# A helical minibinder for a DUF3168 protein

The surface covered by the binder runs across several strands of a DUF3168 domain-containing protein from Oceanospirillaceae and onto neighbouring helices and loops. It mixes nonpolar patches with charged side chains. The binder is a helical miniprotein of 94 residues.

Target sequence: MIGMSEQDLYLRLSTAPAITALVGDRVDNGDLPEGKELPAVTFMYVSDRPLNTLLGYTGHSHNRYSISVWANSYRQAKELQAAVIGVMSDQILLGQLPLHERDKKLFRFAIDFSIYE

Starting binder: NSYEGLSEEEKELDREMLRDTRKILIAQIGRVFERASELAKMGEPEVLENLKRIYASAKESIEKADLESAQKIRMDFFKIAVEIAGAYAALASQ

Here is the predicted structure of the unmutated complex.
Amino acid sequence: MIGMSEQDLYLRLSTAPAITALVGDRVDNGDLPEGKELPAVTFMYVSDRPLNTLLGYTGHSHNRYSISVWANSYRQAKELQAAVIGVMSDQILLGQLPLHERDKKLFRFAIDFSIYE
Amino acid sequence: NSYEGLSEEEKELDREMLRDTRKILIAQIGRVFERASELAKMGEPEVLENLKRIYASAKESIEKADLESAQKIRMDFFKIAVEIAGAYAALASQ
Repeated sequence: MIGMSEQDLYLRLSTAPAITALVGDRVDNGDLPEGKELPAVTFMYVSDRPLNTLLGYTGHSHNRYSISVWANSYRQAKELQAAVIGVMSDQILLGQLPLHERDKKLFRFAIDFSIYE
Repeated sequence: NSYEGLSEEEKELDREMLRDTRKILIAQIGRVFERASELAKMGEPEVLENLKRIYASAKESIEKADLESAQKIRMDFFKIAVEIAGAYAALASQ
């Protein structure tokens, strides 16, 4: 059943008080739509199996997800980054990728997790 | 969008972002290095020593790099570490 872990991830991110206090209901699966109001959280499935194997992710489940936090200020992005990492503390943090566009006031962290089923 | 054309507030933000990014990327390559080192011990001693040298070089280079270069250095290190670890991870799982 494809998407069961996606539904669980959506519910966790969209109901966690530490996250909703910062983004309200602005949690979406997929890319950030043009003109989306910020701050927001997005997430999407990623299938980079070799890195998962290196970091100790083995066995039958290889549900790698990238959770991105988006904000118009760096401070807000850092607050949201910390909130996501805290909410996901029971999952394996694979790494992060800072993707900031300061001249556009767009600050992003892409935070990758391995989700066990 | 040169650094010299920014206000003092914008320059301080850039310095803060660069410091934070360097810390994040160094932590990432450190985690990958630790796992790859554990697996590399299963092979020839030269493999582990090369990995240590490559890691030390990547870490030092990230400390000096701008944002774009730091991300490229991390990517390059990951490719090397994944290639090494993949070879030994398959053996370890047998």

Nothing was measured in a laboratory; the structures were predicted and every effect was judged by computation. Each mutant was built on and compared with the reference, the best design up to that point. Edited residues always belong to the binder.

## 1. R74T

R74, in helix 3, had no assignable partners because the starting binder could not be placed reliably. With R74T, computed binding went up sharply, and the mutant became the reference. T74 made no lasting target contact, so the benefit may have come from removing a long, charged side chain that hindered docking.

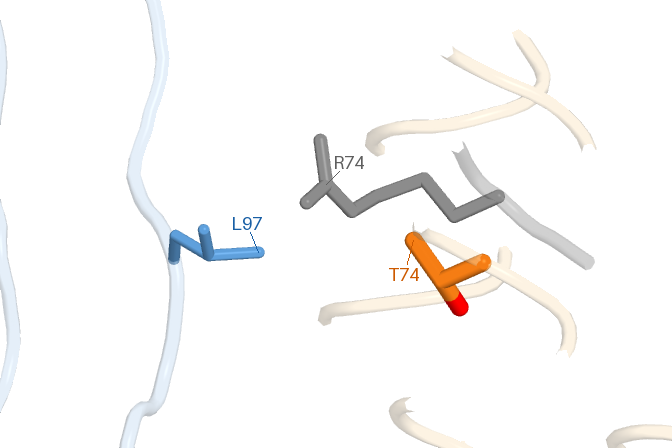
R74T near target L97, with the old side chain gray, the new one orange and target residues blue. These views use one predicted model apiece and draw its polar contacts as dashes; the description keeps to bonds found in a majority of the models.

## 2. L39F and A89L

L39 in helix 1 lay against target Y57, while A89 in helix 3 had no regular partner. Computed binding went down, and both edits were dropped. Neither larger side chain engaged the target, the pose moved, and binder M17 left target R102. Added bulk may have disturbed the fit.

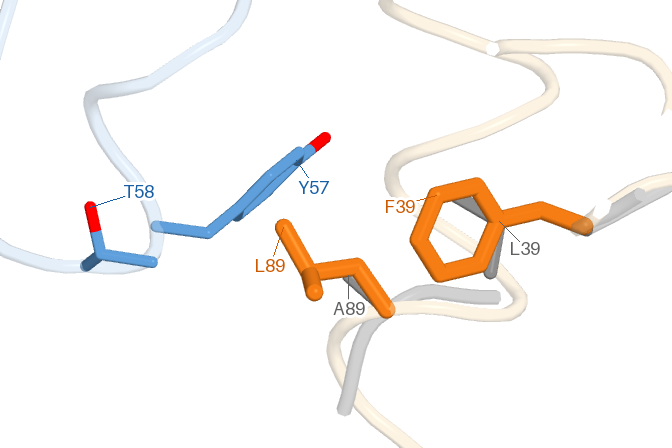
L39F and A89L with target Y57 and T58, the old binder overlaid on the new pose.

## 3. Y3R and I24L

Loop residue Y3 grazed target R102, and I24 in helix 1 rested on target Q96, P98 and F109. The pair raised computed binding and entered the reference. R3 had no persistent contact, L24 kept all three partners, and binder D20 lost its packing against target Y74. Leucine may suit this helical position better, though the edits were not separated.

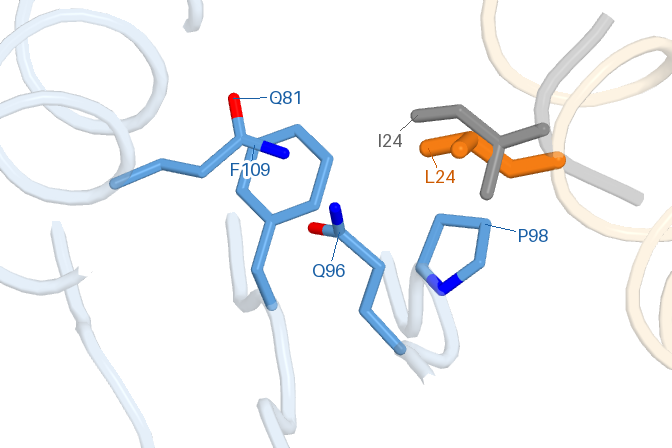
I24L among target Q81, Q96, P98 and F109.

## 4. S2E

S2, in the N-terminal loop, had no consistent target partner. Computed binding held level with S2E, so the reference stayed. The glutamate found no partner either, which probably explains its indifference.

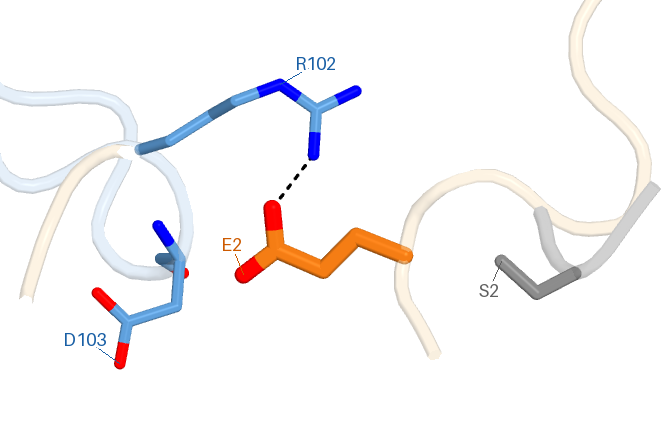
S2E with target R102 and D103, the old binder overlaid on the new pose.

## 5. L24E and A85E

L24 covered target Q96, P98 and F109, and A85 in helix 3 sat against target L54. Computed binding went down steeply, and the mutant was discarded. E24 hydrogen-bonded to target Q96 but lost F109, while E85 only brushed target L51 and T53. In the shifted pose, binder F78 and V82 both left target L51. Placing carboxylates on two largely nonpolar patches probably cost more than the hydrogen bond returned.

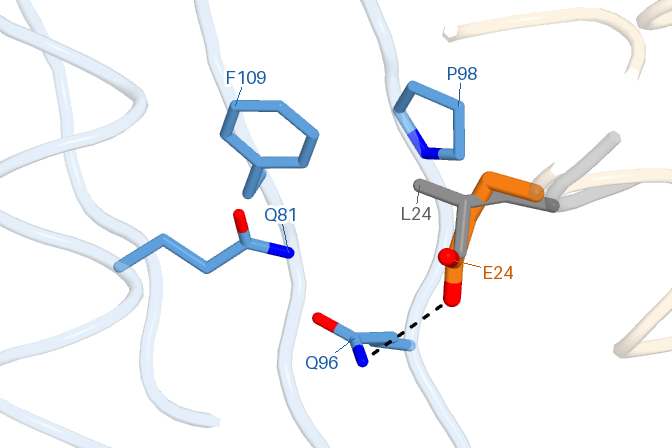
L24E beside target Q81, Q96, P98 and F109.

## 6. D14N and L24K

D14 in helix 1 formed a salt bridge with target R102, and L24 lay over target Q96, P98 and F109. A large fall in computed binding followed, leaving the reference in place. No reliable pose remained. Losing the acid or putting a charge on the nonpolar patch could each have been responsible.

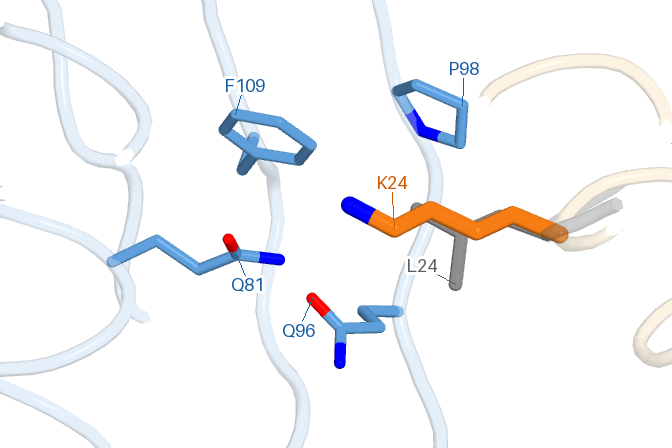
L24K with target Q81, Q96, P98 and F109, the mutant overlaid on the earlier pose.

## 7. A87L

A87 in helix 3 made no regular contact with the target. A87L lowered computed binding and was set aside. Leucine made none either, so the contacts do not explain the loss; crowding within the binder is one possibility.

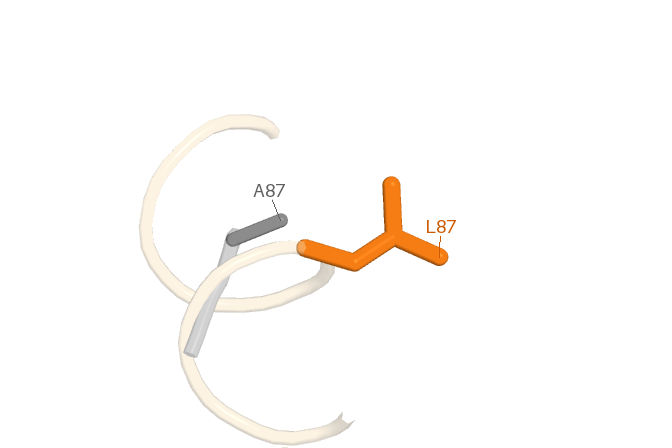
A87L with no target residue nearby, the old binder overlaid on the new pose.

## 8. D14Q and R35T

D14 paired with target R102, and R35, further along helix 1, leaned on target L54. Computed binding dropped heavily, and neither edit was kept. Both new residues lost touch with the target, and in the altered pose binder L24 slid off target P98 and F109. Glutamine lacks the charge for a salt bridge and threonine lacks arginine's reach, so helix 1 may have lost two anchors.

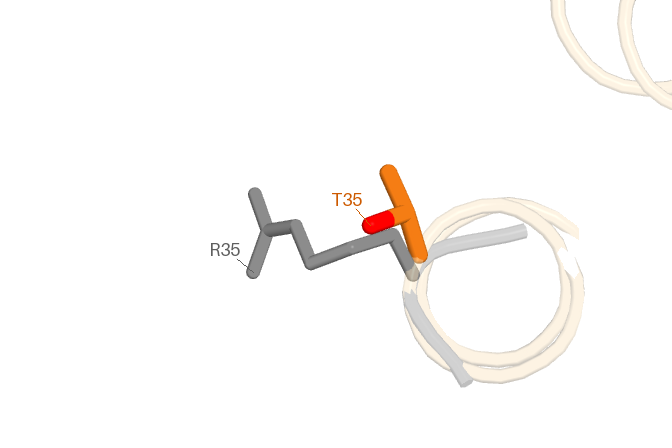
R35T with no target residue nearby, the old binder overlaid on the new pose.

## 9. S2E and V82I

S2 had no fixed partner, whereas V82 in helix 3 nestled against target P50 and L51. Computed binding was essentially unchanged, and the reference stood. E2 remained free and I82 kept both partners, suggesting that an extra carbon was tolerated in this setting.

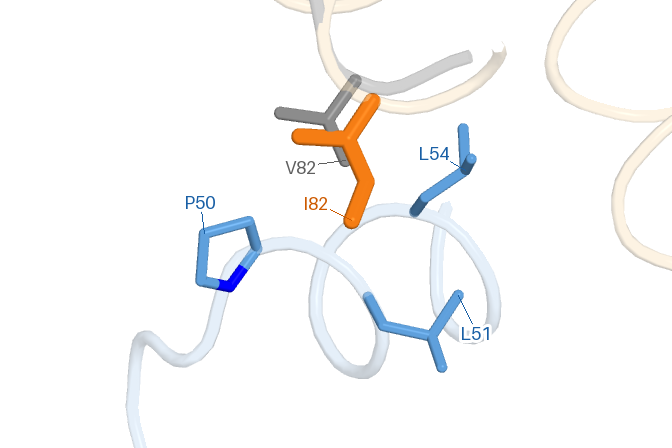
V82I next to target P50, L51 and L54.

## 10. D20P and V32A

In helix 1, D20 hydrogen-bonded to target Y74 and formed a salt bridge with target K78, while V32 touched target L54 and L55. Computed binding went far down, and the mutant was rejected. It could no longer be docked with confidence. Proline removes the acid and tends to break helices, and alanine covers less nonpolar surface, so either edit could have contributed.

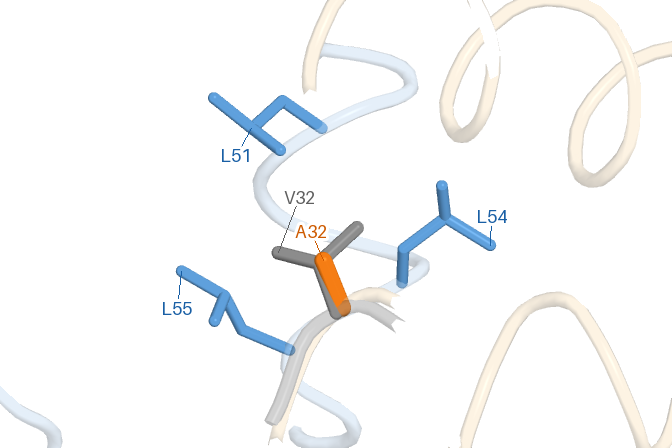
V32A with target L51, L54 and L55, the mutant overlaid on the earlier pose.

## 11. L6F and E9K

Loop residue L6 lightly touched target R102, and E9 in helix 1 just reached target R75. Computed binding declined, so the reference was retained. Neither replacement held a contact. Reversing a charge near the target's arginine may have been unfavorable, but such faint contacts are thin evidence.

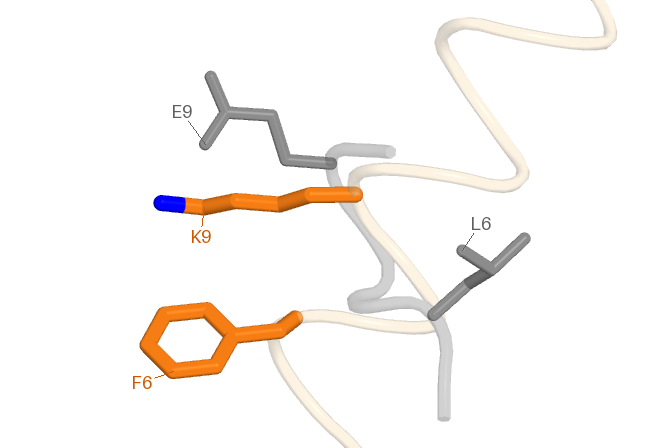
L6F and E9K with no target residue nearby, the old binder overlaid on the new pose.

## 12. L13I and F78Q

L13 in helix 1 lay against target Y74 and R75, and F78 in helix 3 spanned target L51 and L97. Computed binding went up, making this mutant the reference. I13 kept both partners, while Q78 kept only L51. Binder E16 gained packing against target Y74 and a salt bridge with target R75. A small adjustment of helix 1 may have helped, though neither edit can be credited alone.

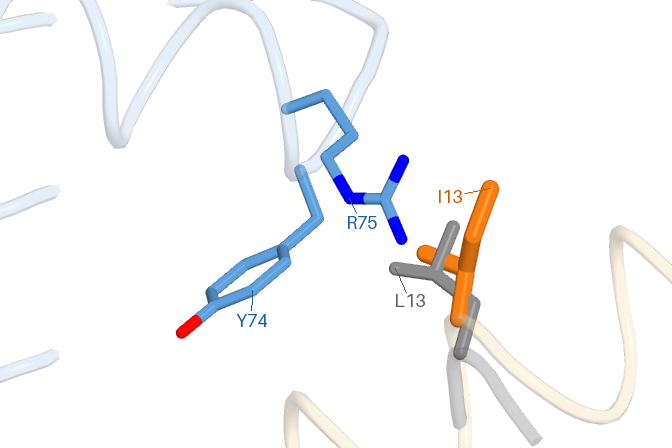
L13I against target Y74 and R75.

## 13. I13L and A85E

I13 contacted target Y74 and R75, and A85 faced target L54. Together the edits sent computed binding sharply down, and they were dropped. L13 retained both partners, but E85 had none, and binder V32 and R35 lost contacts with target L51, L54 and L55. Since leucine had served at position 13 in earlier references, the glutamate was the likelier cause.

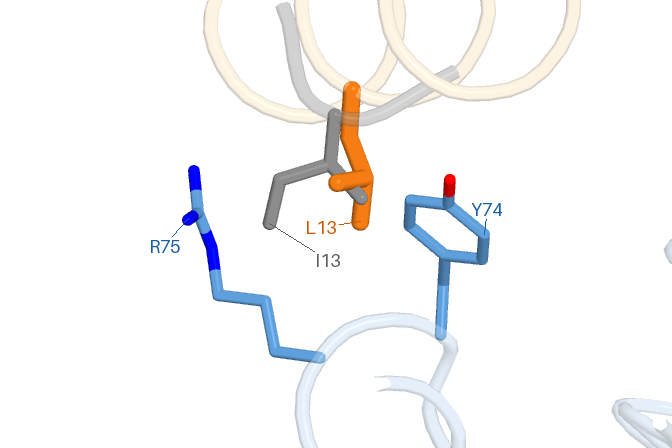
I13L against target Y74 and R75.

## 14. V82I and A85E

V82 rested on target P50 and L51, with A85 one turn away against target L54. Computed binding fell a long way, and the reference was unchanged. The pose shifted, both new residues lost contact, and binder V32 and R35 again came away from the target's leucines. That repeated loss suggests that glutamate at 85 disrupted the nonpolar cluster.

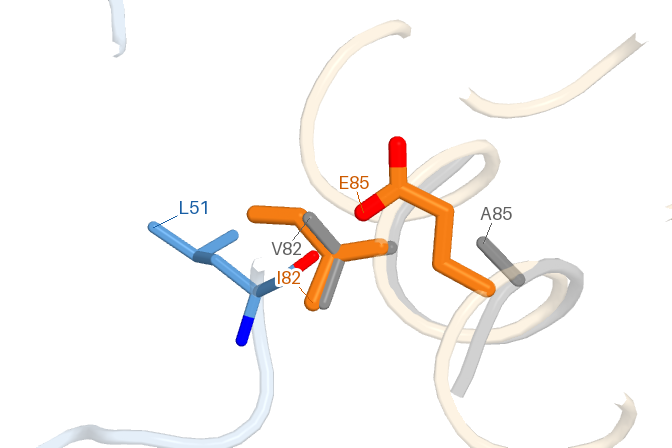
V82I and A85E with target L51, the old binder overlaid on the new pose.

## 15. V82I and A87L

V82 touched target P50 and L51, while A87 lacked a target partner. The mutant showed a large drop in computed binding and was abandoned. I82 kept its partners and L87 found none, but binder V32 lost target L51 and binder I13 lost target R75. A87L had been unfavorable alone, and the two enlargements may have compounded each other.

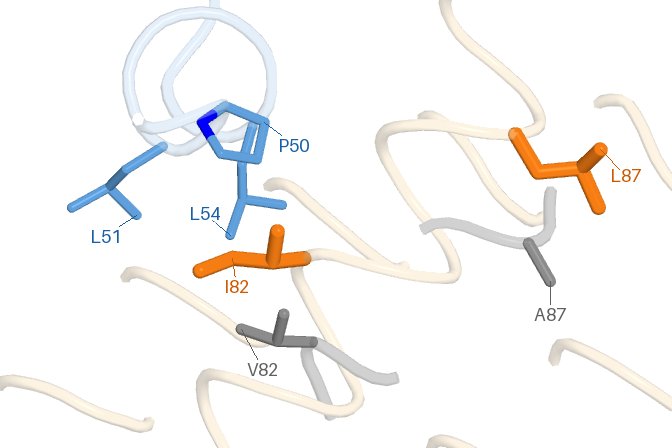
V82I beside target P50, L51 and L54.

## 16. V82I

V82, against target P50 and L51, was this time edited alone. Computed binding went down, and valine stayed. I82 held the same partners, but binder V32 lost target L51, perhaps displaced by the added bulk. As mutant 9 had tolerated isoleucine, the cost apparently depended on context, possibly the arrival of nearby binder Q78.

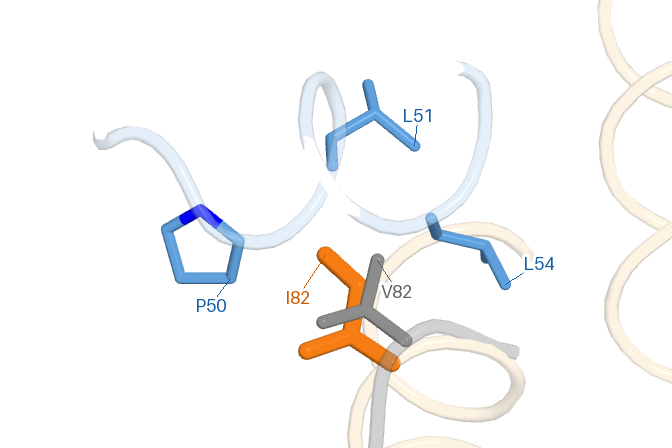
V82I with target P50, L51 and L54.

## 17. S69E and V82I

S69 in helix 3 had no lasting partner, and V82 lay on target P50 and L51. Computed binding again decreased, so neither edit was adopted. Neither new residue held a contact, and the salt bridge between binder E16 and target R75 disappeared. The decline resembled that of V82I alone, so S69E probably added little.

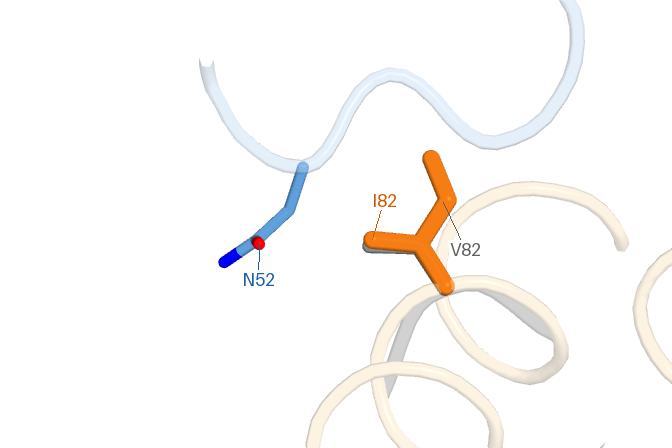
V82I near target N52, the old binder overlaid on the new pose.

## 18. T21V and A87L

T21 in helix 1 sat against target P98, and A87 had no target contact. Computed binding plunged, and the reference remained. The mutant had no dependable pose. A87L probably contributed, and the share due to losing threonine's hydroxyl is unknown.

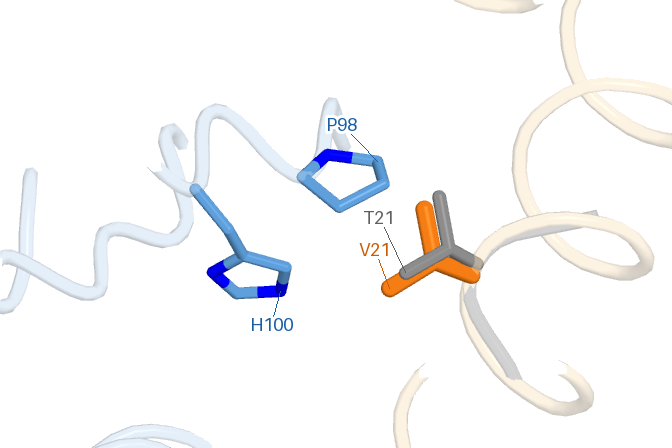
T21V with target P98 and H100, the mutant overlaid on the earlier pose.

## What the target favors

The best design was mutant 12, carrying Y3R, L13I, I24L, R74T and F78Q. Its computed binding was far above that of the start, and its interface was predicted with confidence.

Final binder: NSREGLSEEEKEIDREMLRDTRKLLIAQIGRVFERASELAKMGEPEVLENLKRIYASAKESIEKADLESAQKITMDFQKIAVEIAGAYAALASQ

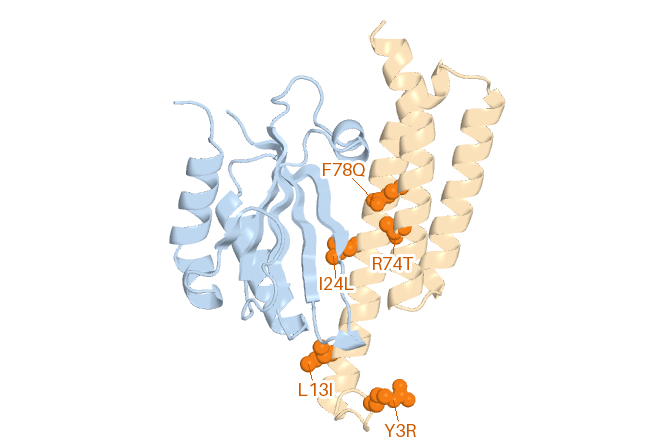
The final complex, with the target pale blue, the binder pale orange and side chains that differ from the start as orange spheres.

The predictions favor acids on binder helix 1 opposite the target's basic residues: D14 with target R102, E16 with target R75 and K78, and D20 with target K78 and Y74. Along the same helix, they favor nonpolar side chains, with binder I13 against target Y74 and R75, M17 against target Y74, H100, R102 and F107, and L24 over target Q96, P98 and F109. Binder T21 and L25 also cover target P98.

Around target P50, L51, L54 and L55, the models favor compact nonpolar residues at binder V32, A36, V82 and A85, flanked by the longer R35 and Q78. Binder Q71 adds a hydrogen bond to the backbone of target H100.

The predictions argue against arginine at binder position 74, leucine at 87 and, in the final setting, isoleucine at 82. They also disfavor charge at 24 or 85 and loss of the acid at 14 or 20, although those edits were only ever seen in pairs.